# Substitutions in a minibinder against Salinibacter ruber cellulase

The target is a cellulase from Salinibacter ruber.

Target sequence: MHLSTRTTTWTRALSTALTTLLTAALMTFAAGCGGAGANGEGDGDGDQTVVPAAPTGLEATPTDGEVSLSWDAPDDAESYNVYRATESGVETTDPVAEGRTETSYADTDVENGTTYFYVVTAVADEEGDPSSETEGTPFAAPSALAGTSEDSQIQLDWSGGAGADAYNVYRSERSTDGASGDPLASGVSSASYTDESAENGTTYYYRVTSVNPEDAESNASNEVEKTPFDDPPDRP

Starting binder: MERLIKGKDLIIRIYKSDDGKYLYVEVFSAKYHIKLEIPKELWSDVEKLAEKIVEALEELLKENNVTVEDLKEAVRKVVEE

Every structure here, and every gain, loss or tie, is a computational estimate rather than a measurement.

## K6R/Y32E/K35V

Binder K6, on the first strand, only grazes target E150, while Y32 and K35 make no steady contact. Does K6R/Y32E/K35V enhance binding?

Result: Yes, predicted binding is enhanced, and this mutant becomes the working design. The binder shifts, R6 forms a salt bridge with target D231, and A30 settles against target F229. E32 stays unengaged and V35 just brushes target S4. Arginine's longer reach may help, though the substitutions share the credit.

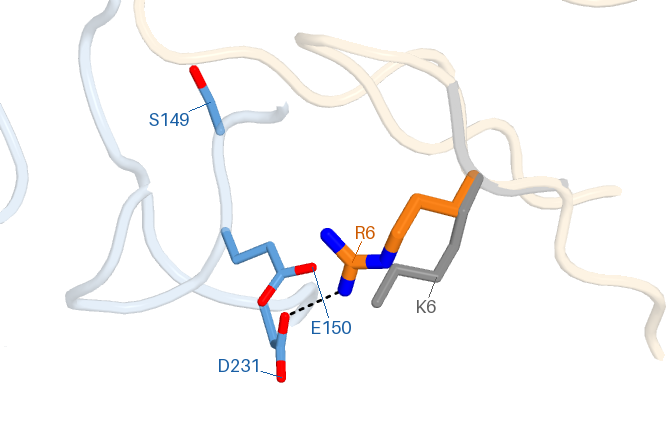
K6R near target S149, E150 and D231, with the old side chain gray, the new one orange and target residues blue. Here and below, any dashes link polar atoms that lie close in one sampled model; the description keeps to bonds found in a majority of the models.

## E2D/F28M/E37R

Binder E2 pairs with target R235, F28 on the third strand lies against target P232 and P233, and E37 skims target H2. Does E2D/F28M/E37R compromise binding relative to the working design?

Result: Yes, severely, by prediction, and no reliable placement emerges. Losing an aromatic ring that suits proline's flat face is one possible cause.

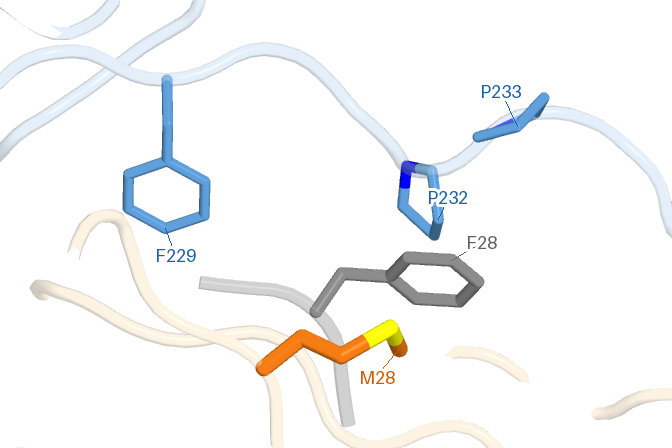
F28M with target F229, P232 and P233.

## S29H

Binder S29 sits in a loop, just brushing target F229. Does S29H weaken binding?

Result: Yes, predicted binding falls sharply, with no trustworthy bound structure. So faint a contact doesn't explain the loss, but the loop may lack room for a ring here.

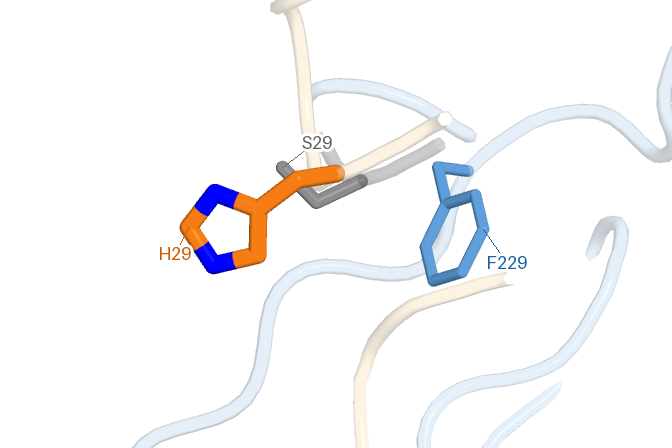
S29H beside target F229.

## K31F

In the same loop, binder K31 makes glancing contact with target T8. Is K31F a good or bad idea for binding?

Result: A good idea: predicted affinity rises, and the working design takes on F31. It rests against target W10 and T227 and forms a backbone hydrogen bond with T8, although A30 loses target F229. The ring probably buries more nonpolar surface than lysine can.

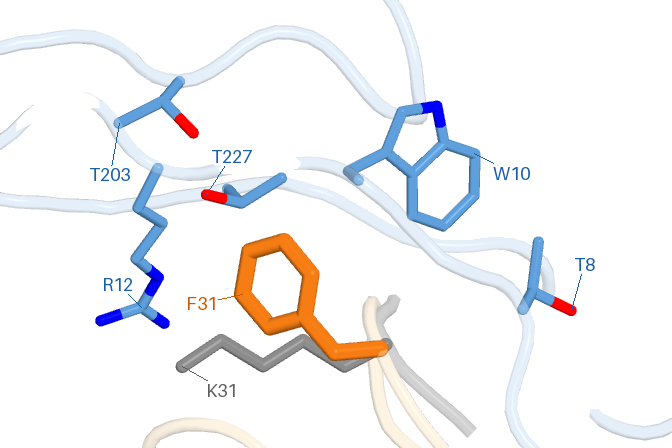
K31F among target T8, W10, T203 and T227.

## D9G/L10T/A30V

Binder loop residue D9 hydrogen-bonds to target S149 and forms a salt bridge with K226. Binder L10 grazes target F229, and A30 sits against T227. Is binding enhanced by D9G/L10T/A30V?

Result: No, it is predicted to be greatly diminished, and the binder's position becomes uncertain. Glycine cannot supply aspartate's charge, though the other substitutions may also contribute.

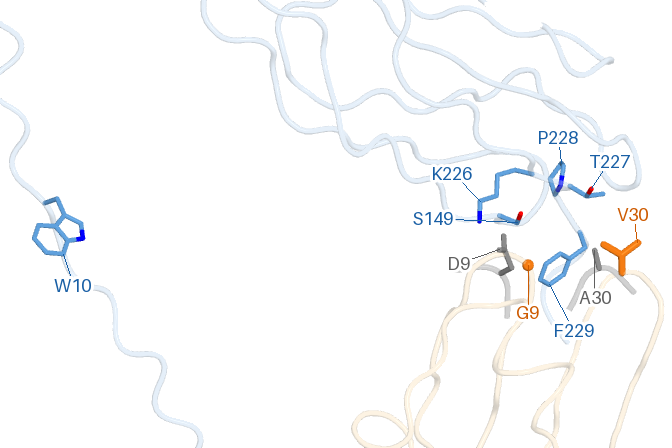
A30V and D9G near target S149, K226, T227 and F229.

## K8R/D9T/F28I

Binder K8 bonds backbone to backbone with target S149, D9 holds S149 and K226, and F28 covers the target's proline pair. Does K8R/D9T/F28I leave binding worse than in the working design?

Result: Yes, far worse in the prediction, which finds no dependable complex. Removing both an acid and an aromatic ring plausibly undermines separate parts of the interface.

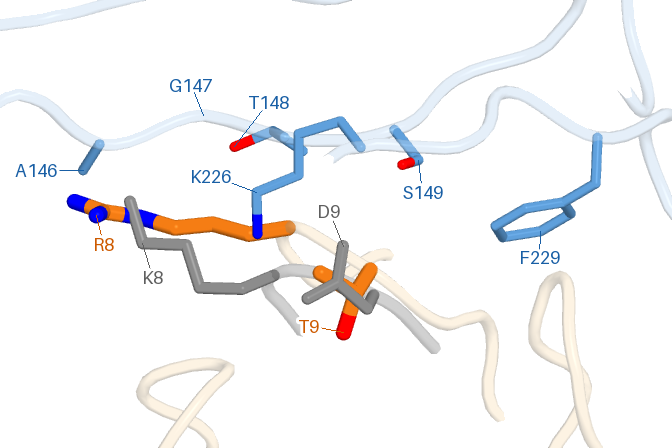
K8R and D9T near target T148, S149 and K226.

## K8Y/K52R

Binder K8 holds target S149 through its backbone alone, and helix residue K52 scarcely reaches target M1. Is binding compromised by K8Y/K52R?

Result: No, it is predicted to strengthen, and both substitutions join the working design. Y8 keeps the backbone bond and lays its ring against target A146. Binder R6 gains target T148, and A30 regains F229. Since R52 has no steady contact, tyrosine's added packing is the likelier explanation.

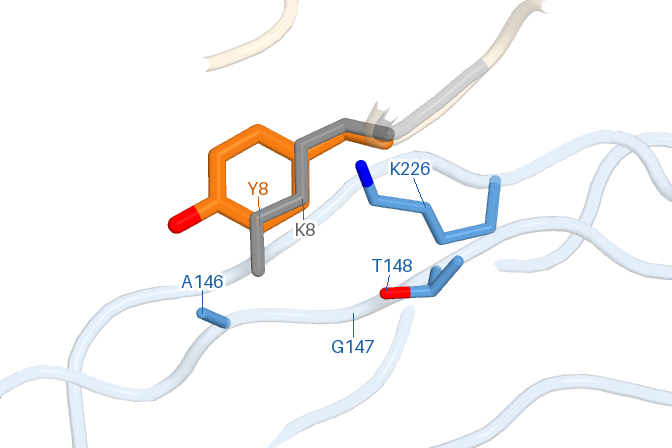
K8Y with target A146, G147, T148 and K226.

## Y8H/L10M/A30G

Binder Y8 contacts target A146 and S149, L10 brushes F229, and A30 nestles against T227 and F229. Good idea or bad idea: Y8H/L10M/A30G?

Result: A bad idea; computed affinity drops steeply and no convincing arrangement appears. A smaller ring and the loss of alanine's methyl group could both thin the packing.

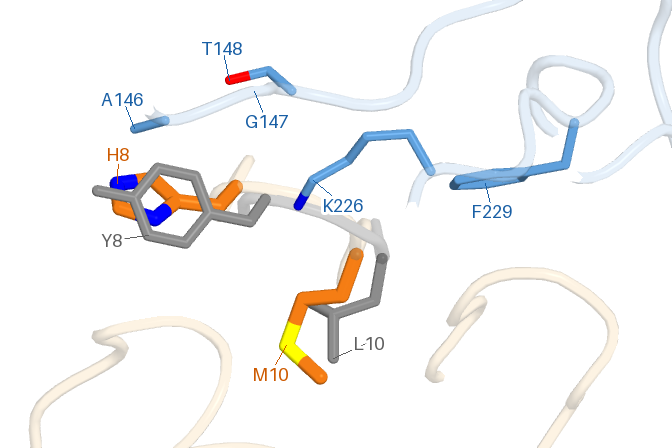
Y8H and L10M near target A146, K226 and F229.

## Y8S/L10S/I38V

Binder Y8 leans on target A146, L10 lightly touches F229, and I38 on the fourth strand has no steady partner. Does Y8S/L10S/I38V improve binding?

Result: No, predicted binding is diminished. S8 keeps the backbone bond to target S149 but loses A146, while S10 still grazes F229. Binder V38 gains target M1, and A30 slips off F229. The backbone bond alone seems unable to replace tyrosine's packing, although that substitution is not isolated.

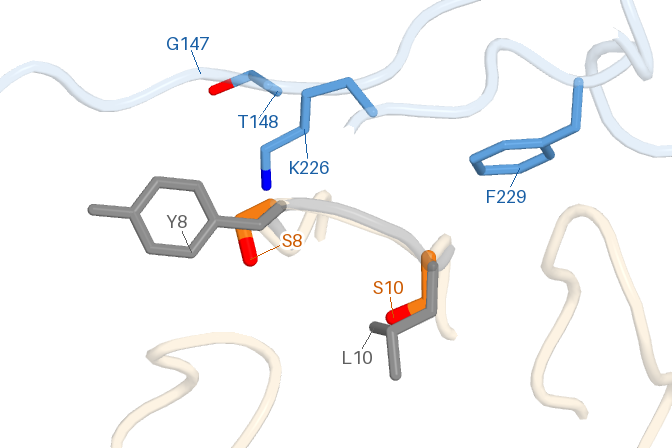
Y8S and L10S near target G147, T148, K226 and F229.

## G7N/Y8Q/F28V

Binder loop residue G7 skims target T148, while the rings of Y8 and F28 cover target A146 and the prolines, respectively. Does G7N/Y8Q/F28V cost binding compared with the working design?

Result: Yes, the predicted cost is large, and the binder cannot be placed with confidence. Losing the rings, or glycine's freedom to turn, could be responsible.

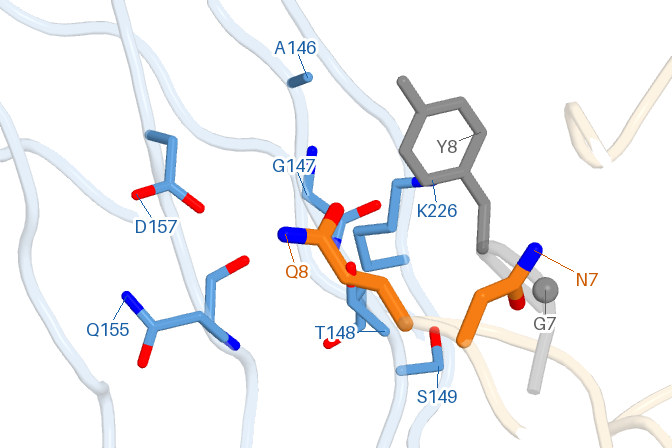
Y8Q and G7N near target A146, T148 and S149.

## E2D/F28Q/A30S

Binder E2 pairs with target R235, F28 covers P232 and P233, and A30 touches T227 and F229. Will E2D/F28Q/A30S hurt binding?

Result: Yes, modelled binding suffers badly. The binder shifts, and although D2 keeps the salt bridge, Q28 only brushes target F229, D230 and P232. S30 stays against target T227 and bonds to its backbone, but loses F229. Binder R13 ends up near the like-charged target R235. Polar side chains appear to fit this nonpolar patch poorly.

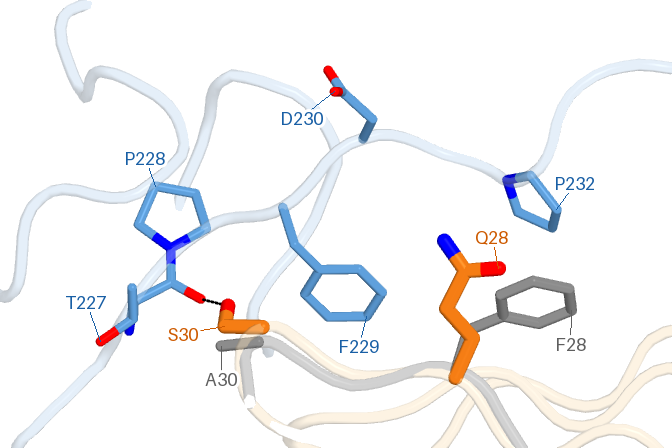
A30S and F28Q along target T227, F229, D230 and P232.

## I11L/F28M/A30L

Binder I11, on the second strand, spans target F229 and P232, with F28 on the prolines and A30 on T227 and F229. Is I11L/F28M/A30L good or bad for binding?

Result: Bad, with a large predicted drop. L11 and M28 hold only target P232, which binder R13 now touches too. L30 keeps alanine's partners, but binder F31 loses target T227. All the replacements are hydrophobic, which suggests that shape matters as well.

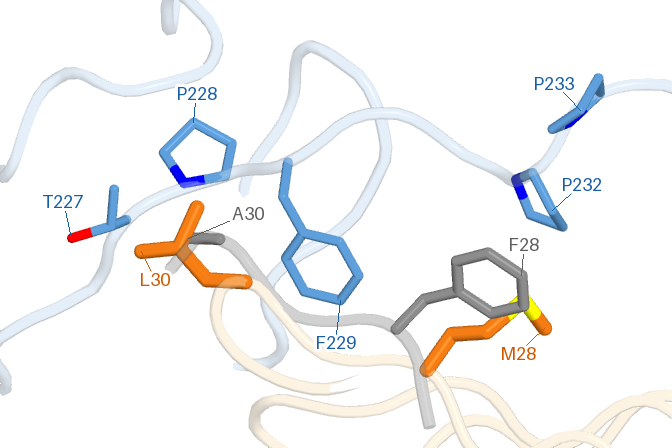
A30L and F28M with target T227, F229, P232 and P233.

## R13Q

Binder R13, on the second strand, hydrogen-bonds to the backbone of target P233 and lies alongside R235. Is binding enhanced by R13Q?

Result: No, predicted binding is essentially unaltered, so the working design keeps R13. Q13 preserves those contacts, touches target P232 and hydrogen-bonds to R235. Binder E2 trades its salt bridge for packing and a bond to R235's backbone, and nears the like-charged target D234. Gains and losses may cancel.

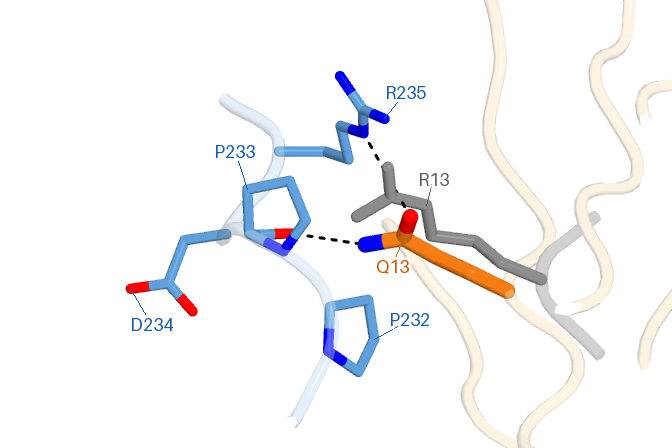
R13Q with target P232, P233, D234 and R235.

## I11L/S29Y/A30R

Binder I11 and A30 both press against target F229, which S29 only grazes. Does I11L/S29Y/A30R compromise binding relative to the working design?

Result: Yes, heavily, according to a prediction that yields no credible bound structure. As with S29H, a ring at position 29 may crowd the loop, though the other substitutions could add to the loss.

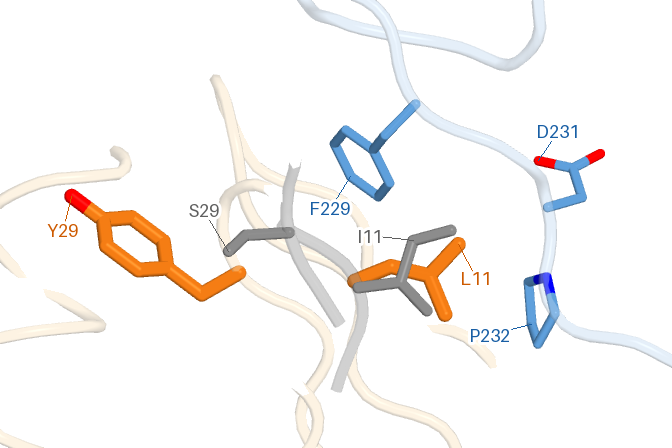
I11L and S29Y near target F229, D231 and P232.

## A30K

Binder A30 tucks its methyl group against target T227 and F229. Does A30K impair binding?

Result: Yes, predicted binding is weaker. K30 contacts and hydrogen-bonds to target T227 but loses F229, and neighboring binder F31 comes off T227. The new bond apparently fails to repay the disturbed packing.

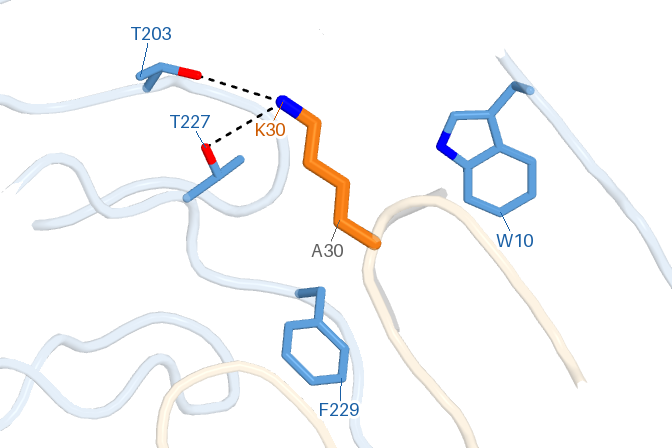
A30K among target W10, T203, T227 and F229.

## What this target wants from a binder

The best design carries K6R/K8Y/K31F/Y32E/K35V/K52R and is predicted to bind far better than the starting binder, with a confidently modelled interface.

Final binder: MERLIRGYDLIIRIYKSDDGKYLYVEVFSAFEHIVLEIPKELWSDVEKLAERIVEALEELLKENNVTVEDLKEAVRKVVEE

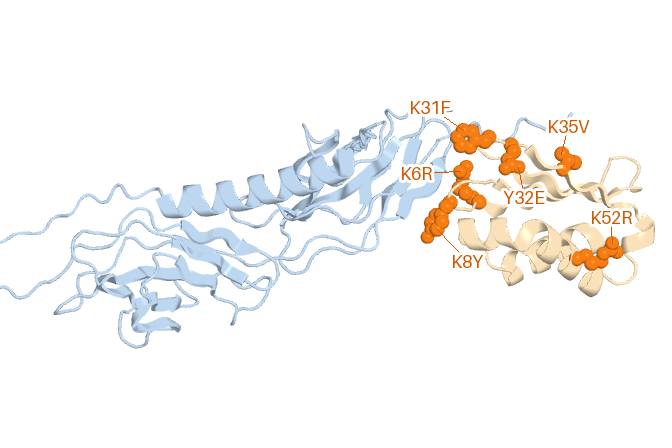
The final complex, with the target pale blue, the binder pale orange and side chains that differ from the start as orange spheres.

Along the target strand from A146 to E150, the predictions favor a long basic side chain at binder position 6, an aromatic at 8 and an acid at 9. R6 lies against target T148 and E150, bonds to the S149 backbone and pairs with D231. Y8 covers A146 while bonding to S149, and D9 holds S149 and K226.

Along the target loop from T227 to P233, they favor closely fitted nonpolar residues: binder I11, F28, A30 and F31. The phenylalanine at 31 helps as a lone substitution, though only its T227 contact persists in the final model. Binder E2, R13 and Y15 surround target R235, and position 13 accepts either arginine or glutamine, both able to bond to the P233 backbone.

The predictions argue against a ring at binder position 29 and lysine at 30. Every mutant that replaces D9, I11, F28 or A30 also fares worse, but most of that evidence comes from combined substitutions, so the individual costs remain uncertain.